# Side-chain changes in a minibinder against a bacterial AhpD-family protein

The site on this alkylhydroperoxidase AhpD family core domain protein mixes nonpolar side chains with charged and polar ones, across both helices and loops. A binder must cover the greasy surface without burying polar groups that have no partner.

Target: MKNLEILTREQAAPETQGIFDALKKKVGKVPHLYATIAHSHKGLNALLTLGDNLNGGEFSAKEGEAIALAVGESNACTYCLSAHTAIGKMVGFTEEETVQLRTGAIEDTKLSALTKLAKAITEKNGLPDQALIEEFFAAGYNKAALVELVGHVTKNIFTNYINHIAETTVDFPEVTPLVASNA

Starting 94-residue minibinder: NNNDLKNYDEMEAALERMLSFLEEYKEEYDDDDDDDEAEEELKEFAFAFHLVFDTYFPAADDKLFKRLIKASDDDGTFDDMYDALQELLRELRQ

The structures and binding effects described here may be plausible, but all are computed rather than measured. Each variant is compared with the parent, the best design so far, and its changes carry forward only if it ranks better.

## 1. p.Glu44Lys/p.Ala48Ile/p.Leu51Val

On binder helix 2, Glu44 touches target Pro173, Ala48 meets Ala86, and Leu51 lies against Ile87 and Phe172. The variant ranks about level with the parent. Ile48 adds target Met90, Phe172 and Pro173, Val51 keeps the same partners, and Lys44 disengages, so gains and losses may cancel.

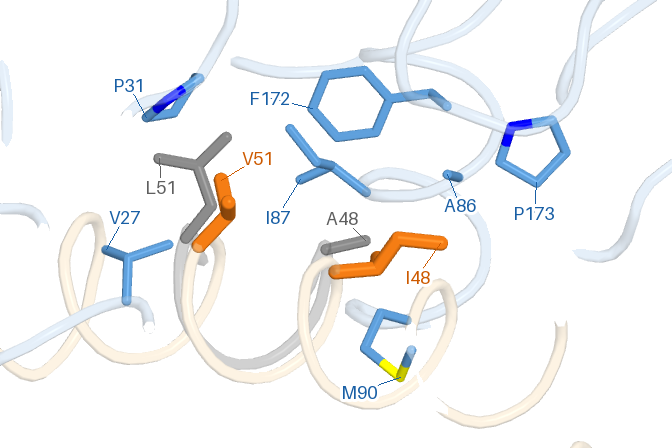
Changes p.Ala48Ile/p.Leu51Val near target Ala86, Ile87 and Phe172, with old side chains gray, new ones orange and target residues blue. Only one of the repeated predictions is pictured each time, with dashes for its possible hydrogen bonds; some don't hold up in repeat predictions, and the text doesn't count them.

## 2. p.Phe47Leu/p.His50Leu/p.Asp83Ala

Binder Phe47 contacts target Val27, Lys29, Pro31 and Phe172, His50 touches Val27, and Asp83, on helix 4, has no steady partner. This variant ranks better and becomes the parent. Leu47 gives up Pro31, Leu50 stays on Val27, and Ala83 remains uninvolved. Leucine may suit the nonpolar valine better than histidine does, though no change is isolated.

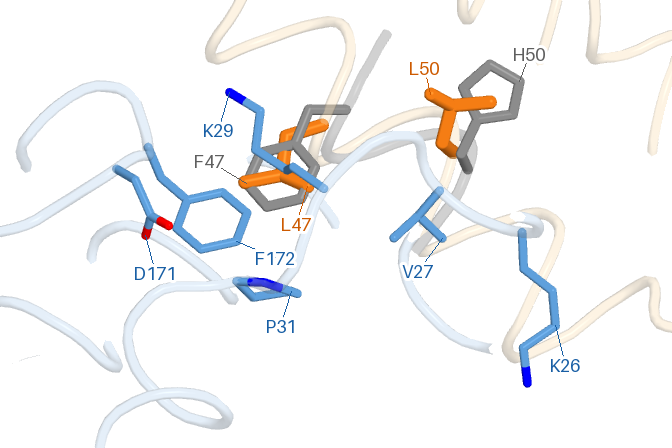
Changes p.Phe47Leu/p.His50Leu beside target Val27, Lys29 and Phe172.

## 3. p.Glu44Gly

Binder Glu44 now rests along the target loop at Asp171, Phe172 and Pro173. Removing its side chain leaves the ranking essentially unchanged. Glycine only grazes the loop, suggesting that the glutamate contributes little.

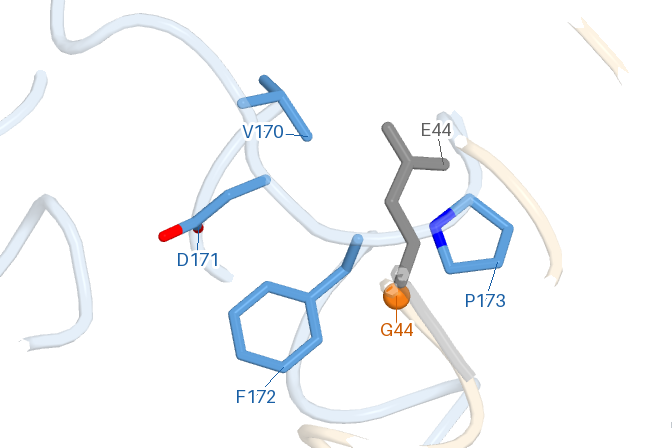
Change p.Glu44Gly beside target Asp171, Phe172 and Pro173.

## 4. p.Arg17Leu/p.Ala48Glu/p.Leu50Phe

Arg17, on binder helix 1, hydrogen-bonds to the target Met90 backbone and touches Gly92. Binder Ala48 contacts Ala86 and Phe172, and Leu50 covers Val27. Predicted binding is far weaker, with no reliable placement of the binder. Burying a carboxylate at position 48 is one plausible cause.

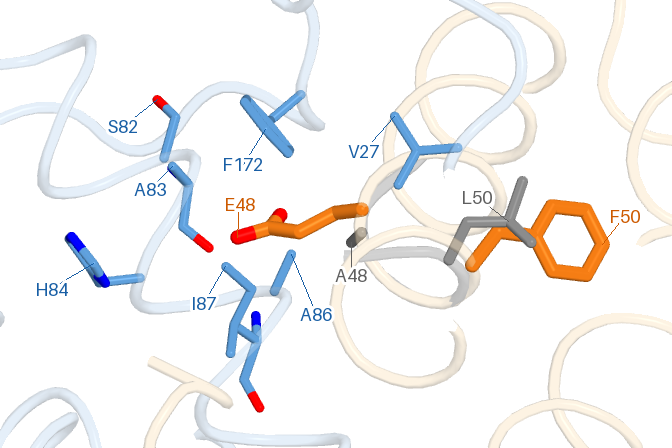
Changes p.Ala48Glu/p.Leu50Phe laid onto the parent's pose, near target Val27, Ala86 and Phe172.

## 5. p.Phe21Val/p.Leu50Asp/p.Ile69Glu

Binder Phe21 has no steady target contact, Leu50 sits on target Val27, and Ile69, on helix 3, brushes Lys25, Lys26 and Gly28. The variant is far inferior by the score, and its position on the target is uncertain. Aspartate probably makes a poor cover for Val27, while the other changes could disturb the binder's fold.

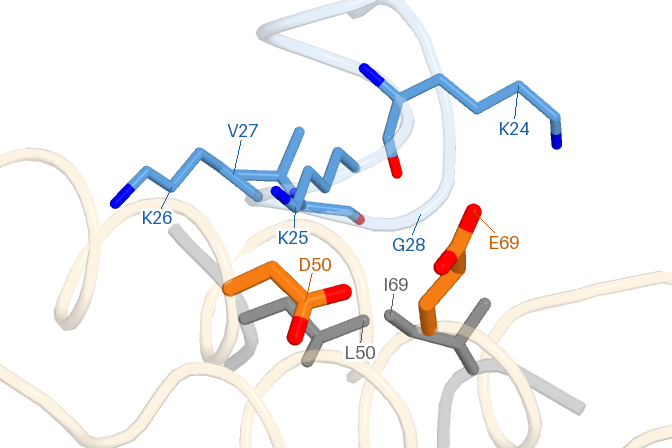
Changes p.Leu50Asp/p.Ile69Glu near target Lys25, Lys26 and Val27.

## 6. p.Tyr56Phe

Binder Tyr56, on helix 2, lies against target Ala61 and Val91 and hydrogen-bonds to Glu65. Without its hydroxyl, the design ranks worse. Phe56 retains only Ala61, suggesting that the hydrogen bond helps seat the ring.

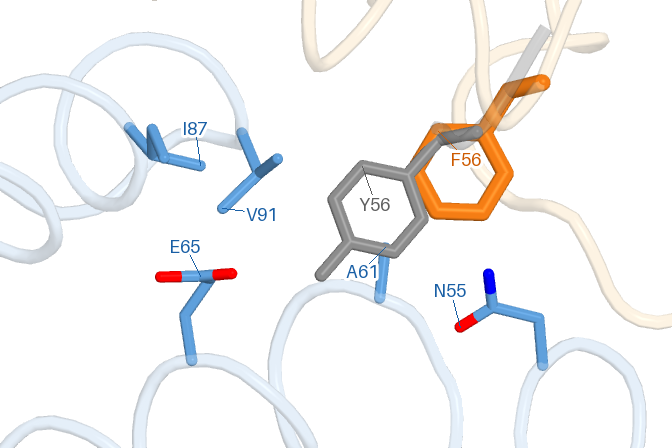
Change p.Tyr56Phe among target Ala61, Glu65 and Val91.

## 7. p.Phe45Asp/p.Leu47Asn/p.Leu51Met

Binder Phe45 contacts target Met90 and Pro173, Leu47 meets Val27, Lys29 and Phe172, and Leu51 touches Val27, Pro31 and Phe172. The variant is predicted to bind more weakly. Met51 keeps those partners and Asn47 hydrogen-bonds to the Val27 backbone, but Asp45 scarcely reaches Met90. Lost nonpolar coverage likely outweighs the new bond.

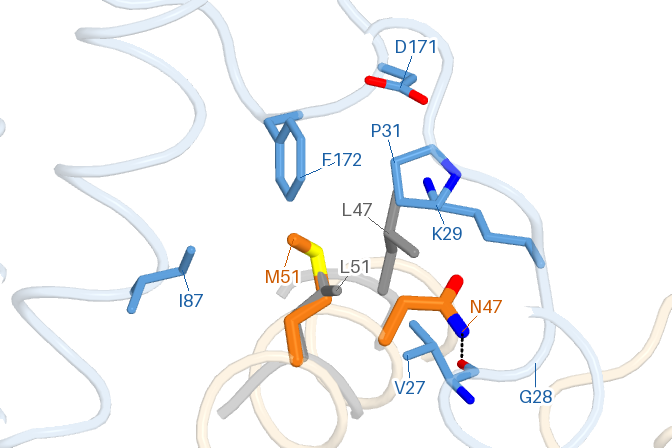
Changes p.Leu47Asn/p.Leu51Met near target Val27, Lys29 and Phe172.

## 8. p.Tyr56Lys

Lysine replaces the binder tyrosine that touches target Ala61 and Val91 and bonds to Glu65. The result is inferior by the score. Although it could in principle pair with Glu65, Lys56 holds no steady contact, perhaps because it is too flexible to stand in for a ring.

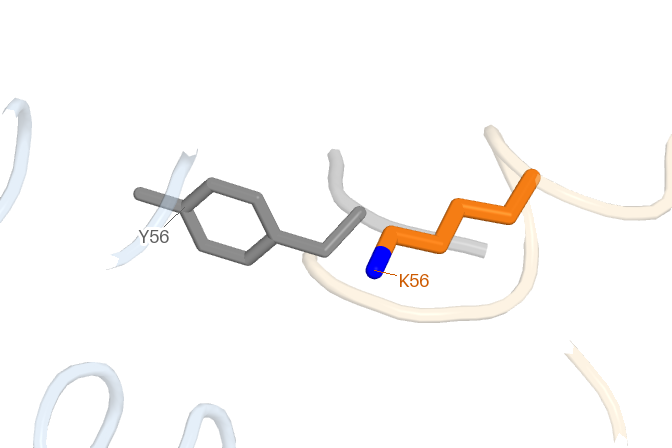
Change p.Tyr56Lys, with the parent laid onto the new pose and no target residue close enough to draw.

## 9. p.Arg17Asn/p.Phe45Tyr

Binder Arg17 bonds to the target Met90 backbone and touches Gly92, while Phe45 spans Met90 and Pro173. Predicted binding is tighter, and both changes carry forward. Asn17 keeps only Gly92, whereas Tyr45 retains its partners, adds Ala86 and hydrogen-bonds to Lys89. The hydroxyl is the likelier contributor, although it is not tested alone.

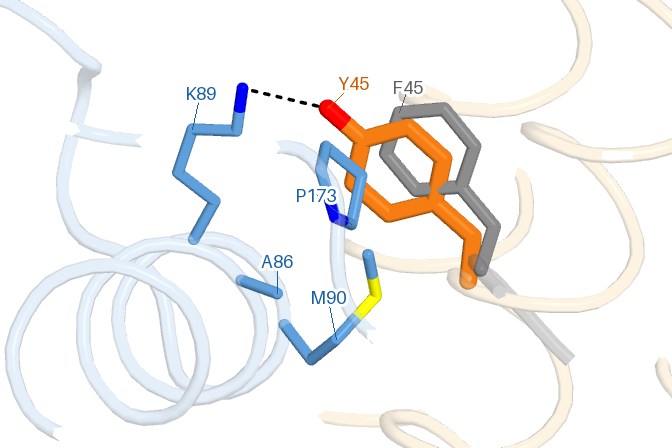
Change p.Phe45Tyr among target Ala86, Lys89, Met90 and Pro173.

## 10. p.Ala14Leu/p.Tyr45Asp/p.Tyr56Phe

Binder Ala14, on helix 1, skims target Met90, while Tyr45 and Tyr56 pack against the target and bond to Lys89 and Glu65, respectively. The variant ranks far worse. Leu14 reaches Val91, but Asp45 keeps only Met90, and Phe56 touches Asn55 and Ala61. Losing both tyrosine hydrogen bonds and much of the packing at 45 probably dominates.

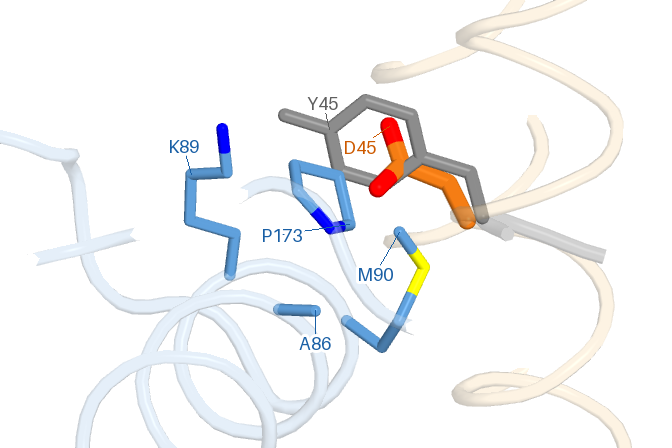
Change p.Tyr45Asp near target Ala86, Lys89, Met90 and Pro173.

## 11. p.Asn17Glu/p.Tyr56His

Binder Asn17 touches target Gly92, and Tyr56 lies against Ala61 and Glu65, bonding to the latter. This pair of changes ranks worse. Glu17 loses contact, while His56 preserves the hydrogen bond but packs only against Ala61. Either the bond is insufficient without tyrosine's packing, or the loss arises at position 17.

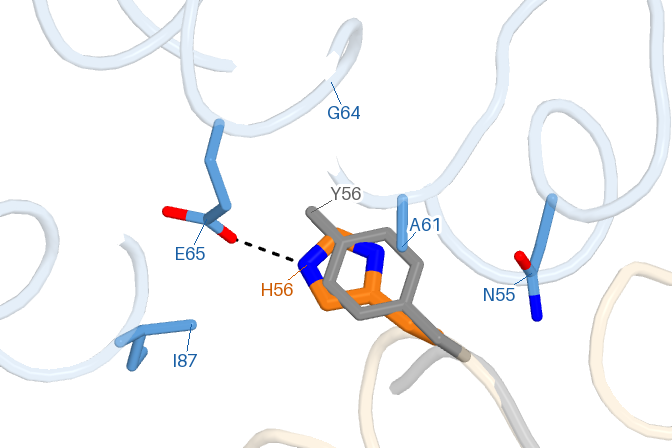
Change p.Tyr56His near target Asn55, Ala61 and Glu65.

## 12. p.Glu10Asp/p.Glu44Leu/p.Tyr56Glu

Binder Glu10, on helix 1, grazes target Ser60, Glu44 follows the Asp171–Pro173 loop, and Tyr56 engages Ala61 and Glu65. Binding is predicted to be much weaker. Asp10 makes no steady contact, Leu44 keeps the loop, and Glu56 retains only Ala61. Repulsion between Glu56 and target Glu65 is a likely factor.

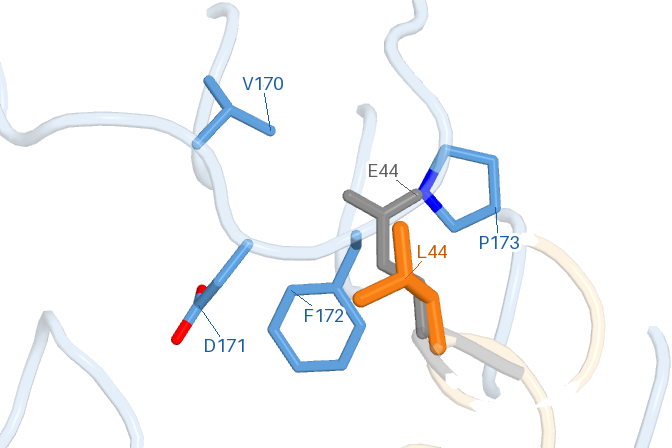
Change p.Glu44Leu along target Asp171, Phe172 and Pro173.

## 13. p.Met18Leu/p.Ala48Ile/p.Val52His

Binder Met18 touches target Met90, Ala48 faces Ala86, Ile87 and Phe172, and Val52 meets Met90 and Val91. The variant ranks far below the parent and yields no dependable pose. Since Ile48 is tolerated in variant 1, suspicion falls mainly on the polar His52 in nonpolar surroundings.

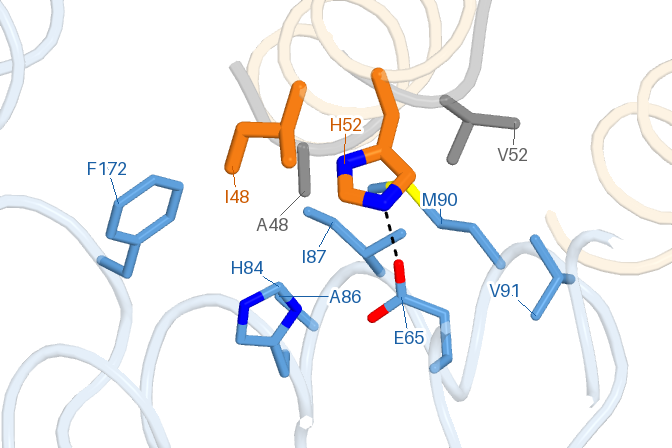
Changes p.Ala48Ile/p.Val52His near target Ile87, Met90 and Val91.

## 14. p.Glu10Val/p.Leu50Ile

Binder Glu10 lightly touches target Ser60, and Leu50 rests on Val27. By the score, the variant is inferior. Val10 reaches Ala61 and Ile50 keeps Val27, but binder Leu47 and Leu51 lose Val27 and Ile87, respectively. The two β-branched side chains may suit their helices less well.

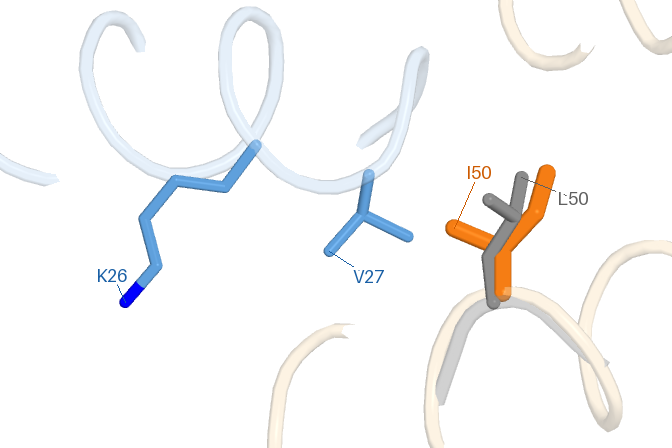
Change p.Leu50Ile beside target Lys26 and Val27.

## 15. p.Lys6Met

Lys6, in the binder's N-terminal loop, has no steady target partner. With methionine there, the design is predicted to bind more tightly and becomes the parent. Met6 settles against target Ala61 and Val91, apparently extending the nonpolar interface with an uncharged, adaptable chain.

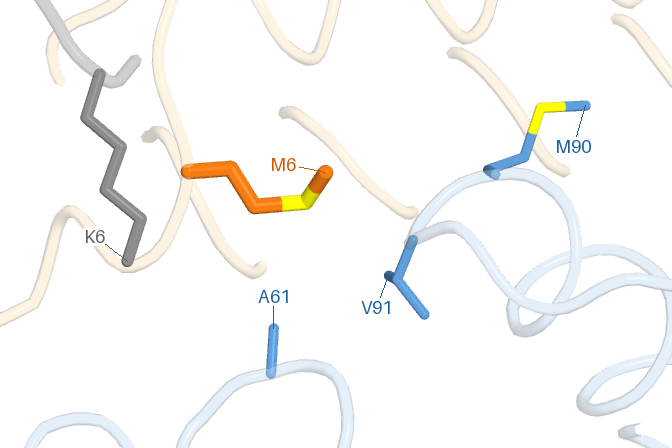
Change p.Lys6Met near target Ala61, Met90 and Val91, with the parent laid onto the new pose.

## 16. p.Glu28Arg/p.Leu51Met/p.Val52Leu

Binder Glu28, on helix 1, makes no steady target contact. Leu51 only skims target Val27, Tyr34, Ile87 and Phe172, while Val52 contacts Ile87 and Met90. The variant is superior by the score and is carried forward. Met51 packs against Val27, Pro31 and Tyr34, Leu52 adds Val91, and Arg28 stays uninvolved. Longer side chains probably fill the interface better, though Met51 also appears in the inferior variant 7.

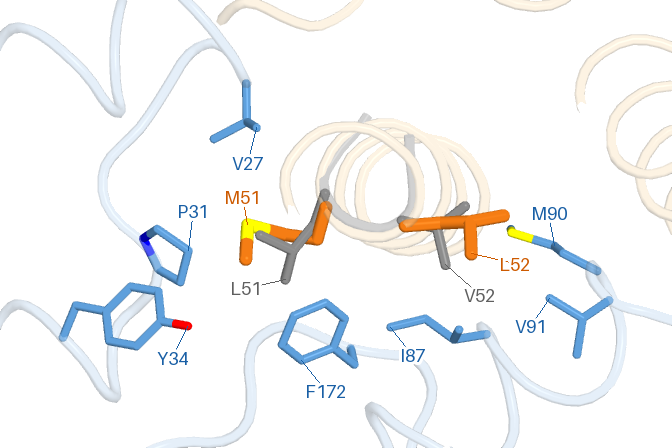
Changes p.Leu51Met/p.Val52Leu among target Val27, Tyr34, Ile87 and Val91.

## 17. p.Asn7Tyr/p.Asp73Glu

Binder Asn7 and Asp73 lie in loops, neither steadily touching the target. The variant ranks far worse. The replacements make no steady contact either, but binder Met6 loses target Ala61 and Val91. A rearranged N-terminal loop may contribute, although the contacts do not fully explain so large a drop.

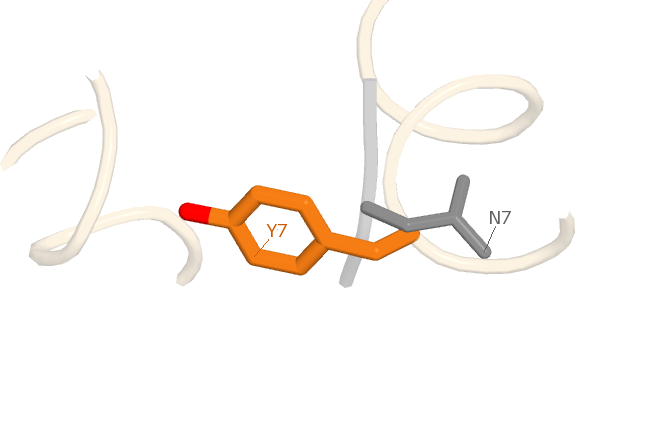
Change p.Asn7Tyr, with the parent laid onto the new pose and no target residue close enough to draw.

## What the predictions favor

Variant 16 is the best design overall, combining the changes from variants 2, 9, 15 and 16. It ranks far better than the start, and its interface is predicted with confidence.

Final sequence: NNNDLMNYDEMEAALENMLSFLEEYKERYDDDDDDDEAEEELKEYALAFLMLFDTYFPAADDKLFKRLIKASDDDGTFDDMYAALQELLRELRQ

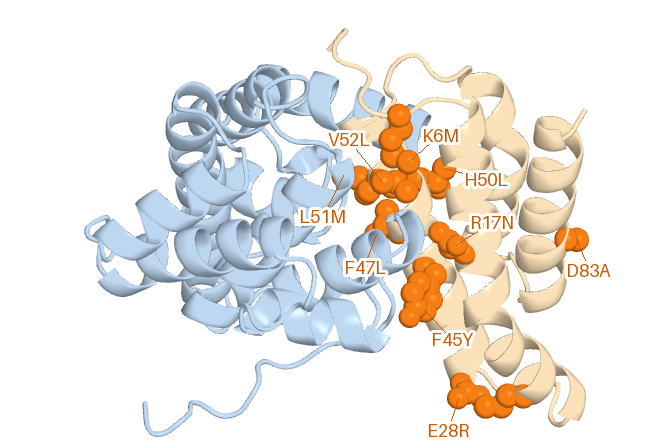
The final complex, with the target pale blue, the binder pale orange and side chains that differ from the start as orange spheres.

The predictions favor a nonpolar face on binder helix 2. Leu47, Leu50 and Met51 cover the target's Val27–Tyr34 region, while Ala48, Phe49 and Leu52 gather around target Met90, with help from Met18 and Phe21 on helix 1. Binder Met6 extends this coverage to Ala61 and Val91.

At the edges, tyrosines at binder positions 45 and 56 combine ring packing with hydrogen bonds to target Lys89 and Glu65. Binder Asp62 forms a salt bridge with target Lys26, though it is never varied. Position 44 tolerates even glycine.

Every replacement of Tyr56 ranks worse. So do variants with acidic residues at 45, 48 or 50, asparagine at 47, histidine at 52 or tyrosine beside Met6, although each comes with other changes. This target appears to prefer nonpolar side chains at the center of the interface, with polar groups at the rim where they have partners.